# Reading a nanobody interface through its substitutions

The target is an NAD-dependent epimerase/dehydratase family protein from Bacteroidota.

Target sequence: MKYLVTGGAGFIGSNIAEELLRRGENVRILDNFATGKRENIADIKPSLEKEGKGEHFNKLEVVEGDIRSYHIVRDAVDGVDFILHQAALPSVPRSVKDPLTTDEVNVAGTLNVLNAAKDCRVKRIVYPVK

Starting nanobody: QVQLVESGGGLVQAGGSLRLSCAASGITDSILAMGWYRQAPGKERELVAGIKIRSGITYYADSVKGRFTISRDNAKNTVYLQMNSLKPEDTAVYYCAALVLLPFFELYWGQGTQVTVSS

In silico complex, binder last:
Amino acid sequence: MKYLVTGGAGFIGSNIAEELLRRGENVRILDNFATGKRENIADIKPSLEKEGKGEHFNKLEVVEGDIRSYHIVRDAVDGVDFILHQAALPSVPRSVKDPLTTDEVNVAGTLNVLNAAKDCRVKRIVYPVK
Amino acid sequence: QVQLVESGGGLVQAGGSLRLSCAASGITDSILAMGWYRQAPGKERELVAGIKIRSGITYYADSVKGRFTISRDNAKNTVYLQMNSLKPEDTAVYYCAALVLLPFFELYWGQGTQVTVSS
């Protein structure tokens, strides 16, 4: 199966991507690297190698992009079976003072993912953050 | 079902140290990663340190490298955050988080523990 992990360069997202790769799945990461780090992705390979599964790292594709751009999201979702939606700007007290800005980014990006998922007939979207 | 209980927060002078603990209970065999996040007033929640359970590989935010150390007691399903050389900007609520595989990649949070660093 093919999985898209939005926010996959974050600590949580990279661990999700690693577990899917360990299982032999195909994984695409979409991250804008605002808070995500390239070393989180790089650390997947030695982790898999410790279990003799280093070749599974070849099933990883990394796409640098922002979920607020629909065309980027649509391309990233194309051909994907499942989406694990981790990419979101955190809700913060600044959002309470200027909620329109922060909430608009979170909503717009999530709406892009939902619309692309519908258009590409994605089987399931999962929101691991509560 | 996983529950996380943090402890060890408090008030400390700048330059001081604290050790946070996070005890995981419930169905802990499916925990993939654990980590510490913090959120200061008016700021976004940020990852401070993390540890991959299977490999033991650790991660640190640049702002805490060299000062904070994450570790794990495998026998007790407990992770620790040793915080040395504390600065006023480390003042925040610290949350333990666990990424759990079952039923399908769920993220669990503790209740948070306050750390206050006075100048």

Every structure and binding effect described here was computed rather than measured.

## Mutant 1: Leu101Phe

The nanobody's Leu101 (numbered sequentially, without an antibody scheme) sat in CDR3, against the target's Arg23. The Leu101Phe variant was predicted to associate more readily than the starting design and became the current lead. Phe101 kept Arg23 and also reached the target's Glu19, one helical turn away. Its broad ring probably covered the carbon stems of these charged side chains better than leucine could.

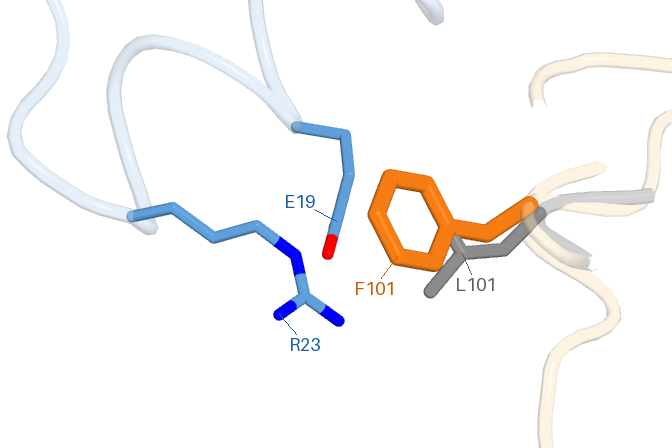
Leu101Phe beside the target's Glu19 and Arg23, with the old side chain in gray, the new one in orange and target residues in blue. Only one of the repeated predictions is pictured each time, with dashes for its possible hydrogen bonds; the discussion ignores those that don't recur across predictions.

## Mutant 2: Gly50Tyr

Gly50, in CDR2, only grazed the target's Phe11. Gly50Tyr appeared highly unfavorable to predicted binding and was dropped. The tyrosine did lie against Phe11 and hydrogen-bond to the target's Asn40, but the binder's Ala33 and Lys52 lost their packing with Asn15, and Tyr59 left Phe11. The added bulk may have displaced neighbors that already fitted well.

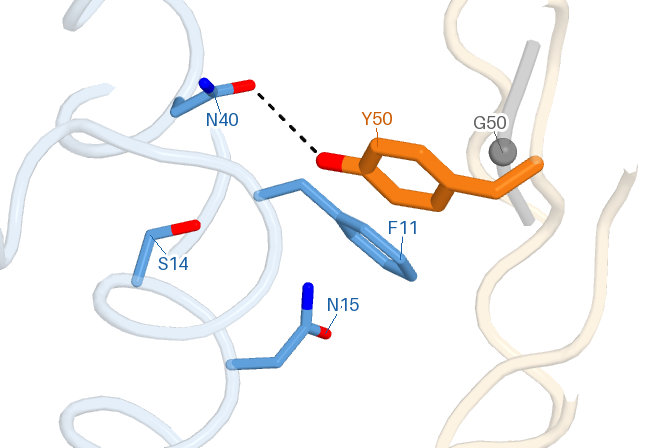
Gly50Tyr with the target's Phe11, Ser14, Asn15 and Asn40.

## Mutant 3: Ala33Leu and Phe105Lys

Ala33, in CDR1, rested on the target's Phe11 and Asn15, while Phe105, in CDR3, nestled among Ile16, Glu19, Leu20, Leu84 and Pro128. With Ala33Leu and Phe105Lys, the binder engaged the target far less strongly in the model, and the lead stood. No reliable bound arrangement emerged. Crowding at 33 or a charge in the largely hydrophobic site around 105 could each have been responsible.

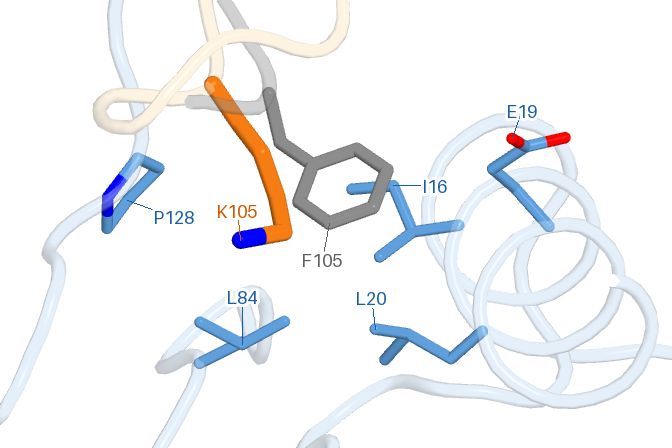
Phe105Lys with the target's Ile16, Glu19, Leu20, Leu84 and Pro128.

## Mutant 4: Ile57Thr, Phe101Arg and Phe105Ile

Ile57, in CDR2, touched the target's Asp43 and Ser47, Phe101 covered Glu19 and Arg23, and Phe105 filled its hydrophobic site. The variant combining Ile57Thr, Phe101Arg and Phe105Ile was expected to associate much less readily than the current lead and was discarded.

Thr57 merely brushed the target's Phe11. Arg101 stayed on Glu19 and made a backbone hydrogen bond to Arg23, while Ile105 no longer reached Leu84 or Pro128. Lost packing was a plausible cause, though no single substitution could be blamed.

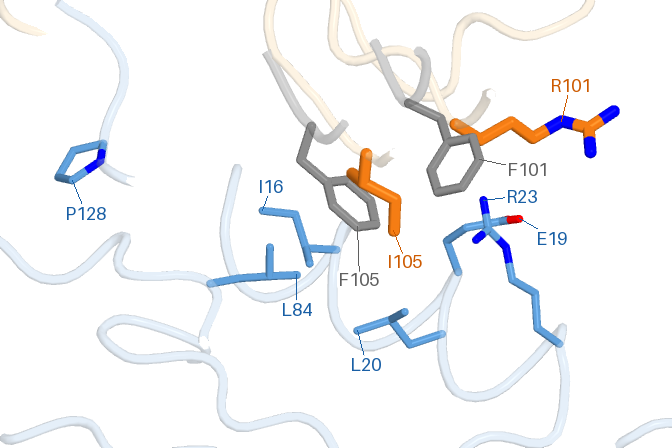
Phe105Ile and Phe101Arg with the target's Ile16, Glu19, Leu20, Arg23, Leu84 and Pro128.

## Mutant 5: Lys52Leu

Lys52, in CDR2, lay along the target's Asn15 and Glu18 and formed a salt bridge with the latter. Placed in the current lead, Lys52Leu seemed very damaging to computed binding and was rejected. The model could not dock this mutant with confidence. Leucine offers hydrocarbon but no charge, which suggested that the pairing with Glu18 was an important anchor.

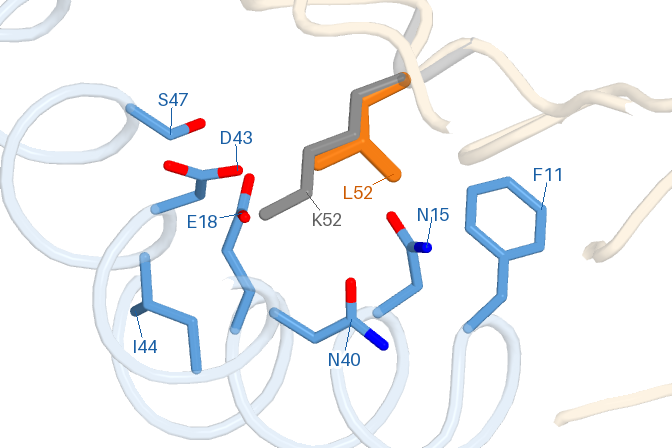
Lys52Leu, laid onto the earlier design's pose, with the target's Phe11, Asn15, Glu18, Asn40, Asp43, Ile44 and Ser47.

## Mutant 6: Ser55Ala, Tyr59Arg and Leu107Phe

In CDR2, Ser55 hydrogen-bonded to the target's Ser47 and made a backbone hydrogen bond to Lys50, while Tyr59 leaned on Phe11 and Asn40. In CDR3, Leu107 touched the target's Ile12 and Val129 and had a main-chain hydrogen bond with Pro128. The Ser55Ala, Tyr59Arg and Leu107Phe variant was predicted to engage the target more strongly and became the current lead.

Ala55 kept its packing on Ser47 and the Lys50 bond, whereas Phe107 retained only Ile12. Arg59 turned to the target's acidic residues, lying against Glu39 and forming a salt bridge with Asp43. That charge pairing may have helped, but this mutant alone could not assign the credit.

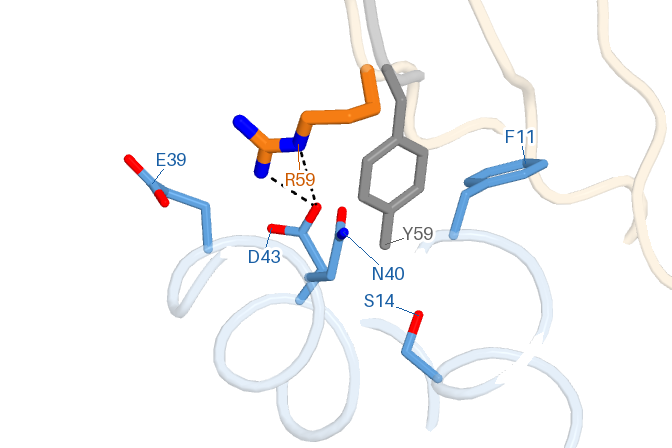
Tyr59Arg with the target's Phe11, Ser14, Glu39, Asn40 and Asp43.

## Mutant 7: Ala55Thr

Ala55 sat against the target's Ser47, with the backbone hydrogen bond to Lys50. The Ala55Thr variant was modelled as associating about as readily as the current lead, so alanine stayed. Thr55 kept Ser47 but lost the Lys50 bond, while the binder's Arg59 picked up Phe11 and Asn40. Either these shifts balanced out or the position was fairly indifferent among small side chains.

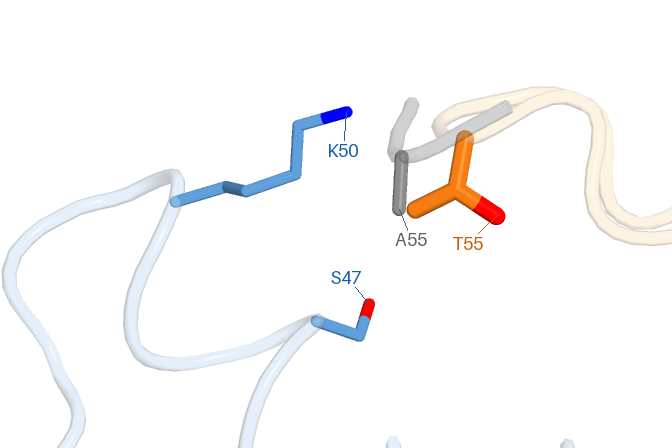
Ala55Thr with the target's Ser47 and Lys50.

## Mutant 8: Arg59Glu and Phe105Ile

Arg59 faced the target's Glu39 and Asp43, and Phe105 contacted Ile16, Glu19, Leu20 and Leu84. Together, Arg59Glu and Phe105Ile proved strongly unfavorable in the prediction, and neither was kept. The complex had no dependable geometry. Charge reversal beside two acids might have contributed, but this was also another steep decline in a mutant lacking the ring at 105.

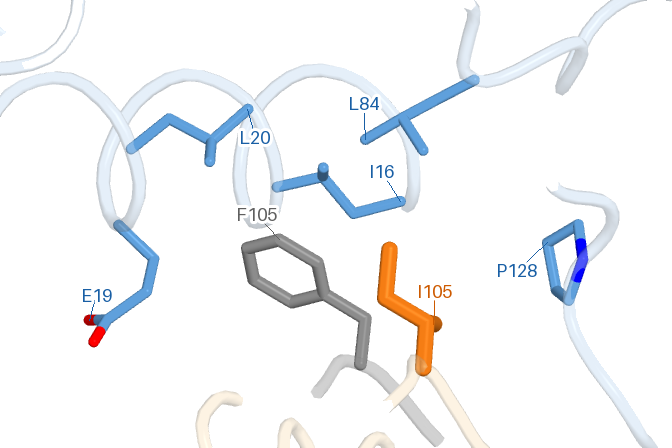
Phe105Ile with the target's Ile16, Glu19, Leu20, Leu84 and Pro128.

## Mutant 9: Ala55Thr and Arg59Tyr

Ala55 adjoined the target's Ser47 and Lys50, and Arg59 held its salt bridge to Asp43. With Ala55Thr and Arg59Tyr, the binder was computed to engage less strongly than the current lead, which remained in place. Thr55 again lost the Lys50 bond, and Tyr59 settled on the target's Phe11, Lys37 and Asn40. Because Ala55Thr alone had been neutral, the decline pointed to Arg59Tyr. Here, aromatic packing apparently did not replace arginine's interactions with the acidic patch.

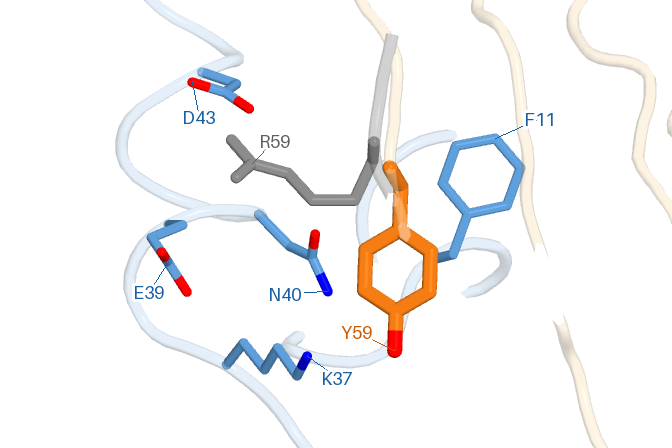
Arg59Tyr with the target's Phe11, Lys37, Glu39, Asn40 and Asp43.

## Mutant 10: Leu32Ser

Leu32, in CDR1, pressed against the target's Glu19. The Leu32Ser variant was predicted to associate far less readily, so leucine was retained. Serine hardly reached Glu19, and the binder's Phe104 lost contact with the target's Leu84. That second loss suggested that Leu32 also helped brace CDR3.

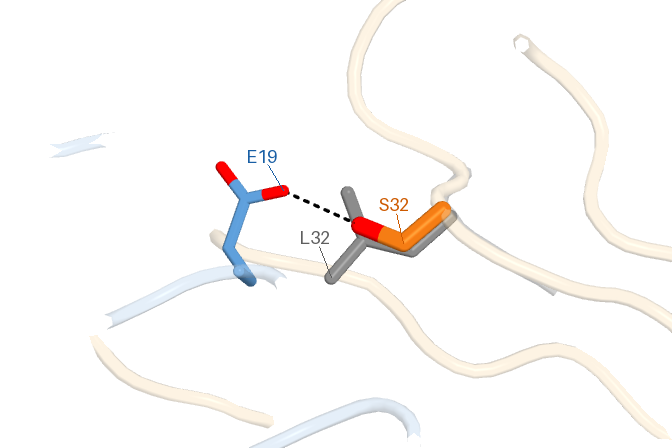
Leu32Ser with the target's Glu19.

## Mutant 11: Arg59Glu, Phe101Leu and Phe107Ala

Arg59 met the target's Glu39 and Asp43, Phe101 lay over Glu19 and Arg23, and Phe107 touched Ile12. Arg59Glu, Phe101Leu and Phe107Ala together seemed inconsequential for predicted binding, and the lead was unchanged.

Leu101 kept both partners, Glu59 and Ala107 made only glancing contacts, and the framework's Tyr37 gained the target's Phe11. The contacts did not explain why so little was lost. Still, Arg59 was evidently not indispensable, which shifted suspicion in mutant 8 toward Phe105Ile.

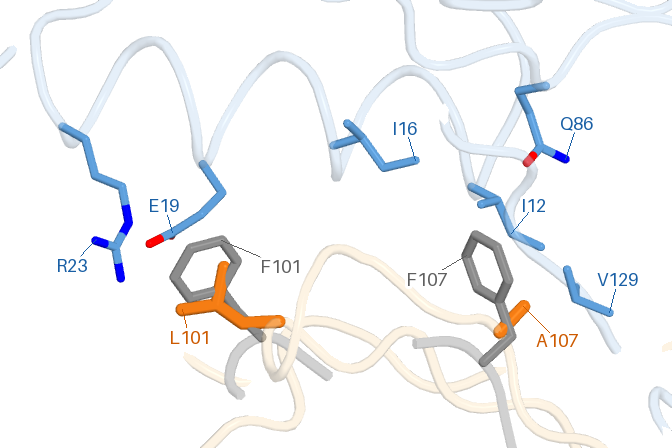
Phe107Ala and Phe101Leu with the target's Ile12, Ile16, Glu19, Arg23, Gln86 and Val129.

## Mutant 12: Leu99Lys and Phe101Val

In CDR3, Leu99 rested on the target's Asn15 and Ile16, with Phe101 farther along the same helix at Glu19 and Arg23. The Leu99Lys and Phe101Val variant engaged far less strongly in the model and was set aside. It yielded no trustworthy complex. Burying a charge beside Ile16 could have been costly, as could shortening residue 101, and the two effects were not separable.

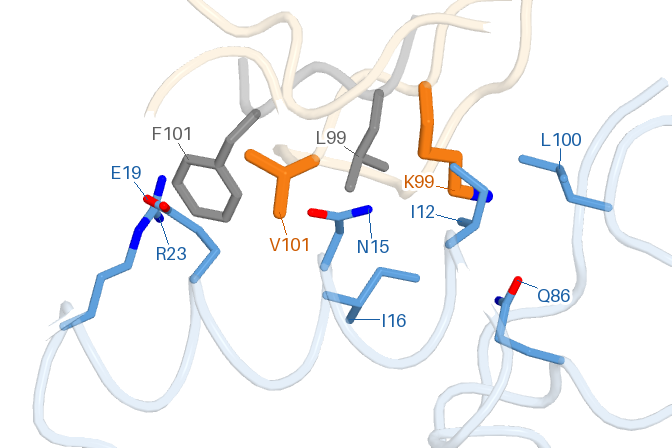
Leu99Lys and Phe101Val with the target's Ile12, Asn15, Ile16, Glu19, Arg23, Gln86 and Leu100.

## Mutant 13: Ser30Ala and Phe107Leu

Ser30, in CDR1, had no consistent contact with the target, while Phe107 sat on the target's Ile12. The variant with Ser30Ala and Phe107Leu was expected to associate more readily and became the current lead. Ala30 also stayed off the interface, Leu107 kept Ile12, and the binder's Leu99 regained the Ile12 contact it had lost in mutant 6. The smaller residue at 107 may have let both leucines fit, although an indirect effect of Ala30 remained possible.

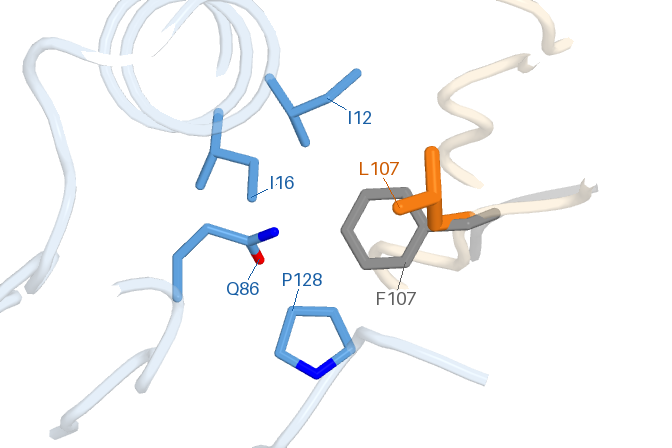
Phe107Leu with the target's Ile12, Ile16, Gln86 and Pro128.

## Mutant 14: Leu99Met

Leu99 now touched the target's Ile12, Asn15 and Ile16. Leu99Met appeared unfavorable to modelled binding and was not carried forward. Methionine kept the isoleucines but lost Asn15, and the binder's Lys52 slipped off the target's Ser47. Hydrophobicity alone seemed insufficient, with branched leucine probably fitting this helix better than a flexible, linear chain.

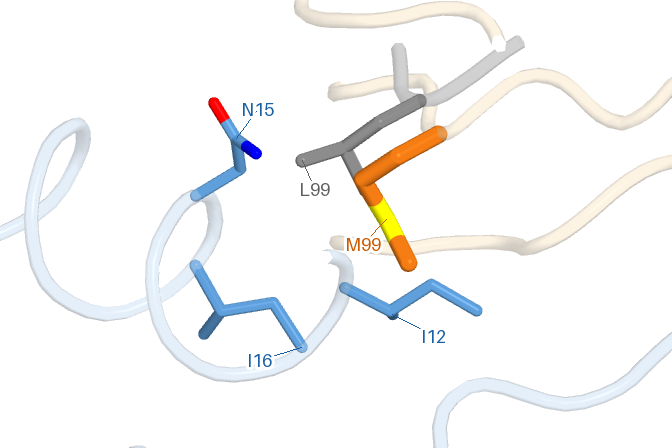
Leu99Met with the target's Ile12, Asn15 and Ile16.

## Mutant 15: Gly50Asp, Glu106Gln and Leu107Met

Gly50 skimmed the target's Phe11, while in CDR3 Glu106 lay against Lys130 and Leu107 against Ile12. The Gly50Asp, Glu106Gln and Leu107Met variant was predicted to engage less strongly, leaving the current lead in place.

Asp50 made only faint contacts, Gln106 left Lys130, and Met107 kept Ile12 while adding Val129. The binder's Ala33 lost both Phe11 and Asn15. This echoed Gly50Tyr and hinted that a side chain at 50 disturbs its neighbors, though the other substitutions may have contributed.

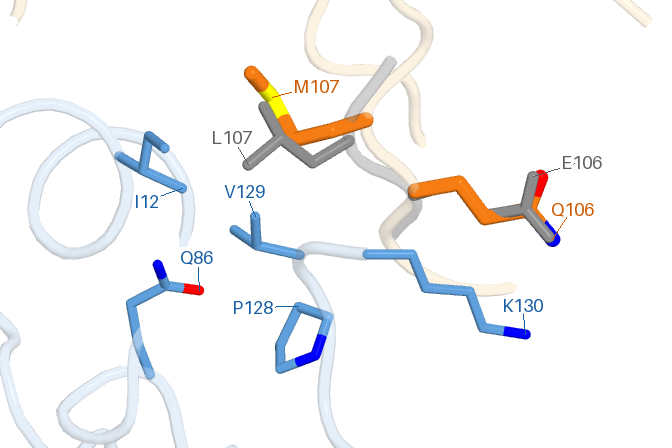
Leu107Met and Glu106Gln with the target's Ile12, Gln86, Pro128, Val129 and Lys130.

## Mutant 16: Arg59Tyr and Phe101Asp

Arg59 formed salt bridges with the target's Glu39 and Asp43, and Phe101 covered Glu19 and Arg23. The Arg59Tyr and Phe101Asp variant was computed to associate much less readily and was rejected. Tyr59 traded the salt bridges for packing on Phe11 and Asn40. Asp101 paired with Arg23 but also brought its negative charge close to Glu19. With opposite charges side by side on the target, a residue attracted to one was liable to repel the other.

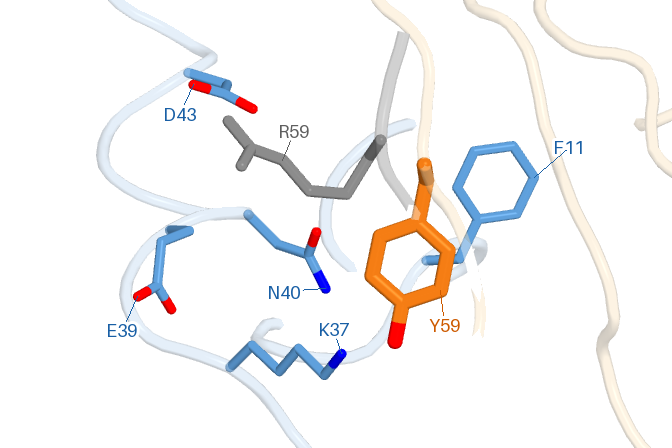
Arg59Tyr with the target's Phe11, Lys37, Glu39, Asn40 and Asp43.

## What the predictions favor

The best design was mutant 13, which differed from the start by Ser30Ala, Ser55Ala, Tyr59Arg and Leu101Phe. Its predicted binding was far better than the starting nanobody's, with a confidently modelled interface.

Final nanobody: QVQLVESGGGLVQAGGSLRLSCAASGITDAILAMGWYRQAPGKERELVAGIKIRAGITRYADSVKGRFTISRDNAKNTVYLQMNSLKPEDTAVYYCAALVFLPFFELYWGQGTQVTVSS

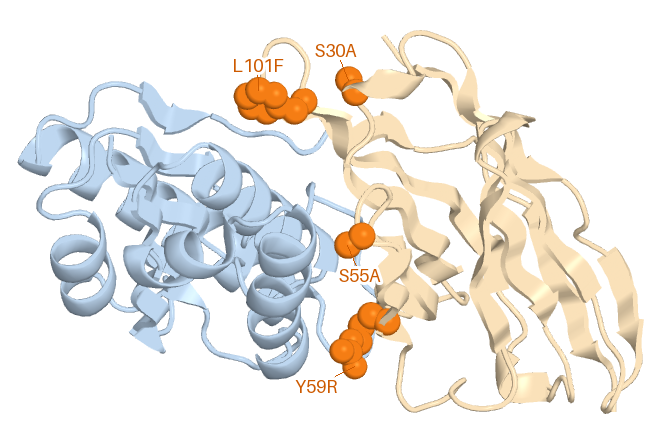
The whole final complex, with the target in pale blue, the binder in pale orange and side chains that differ from the start as orange spheres.

The predictions favor well-fitted hydrophobic side chains along the target's helical stretch from Phe11 to Arg23. Leu99 and Leu107 share Ile12, Leu32 and Phe101 cover Glu19, and Phe105 spans Ile16, Leu20 and Leu84. Phe104 adds contact with Leu84 and Val126, though it was never varied.

In CDR2, they favor positive charge facing the target's acids: Lys52 against Glu18 and, less strictly, Arg59 against Glu39 and Asp43. Position 55 accepts alanine or threonine, while Gly50 and probably Ala33 are best left small beside the target's Phe11.

The changes to avoid are removing the charge at 52, shrinking Leu32, replacing Leu99 with methionine and adding bulk at 50. Charged residues at 99 or 101 and loss of the ring at 105 also look risky, although those were tested only in combination.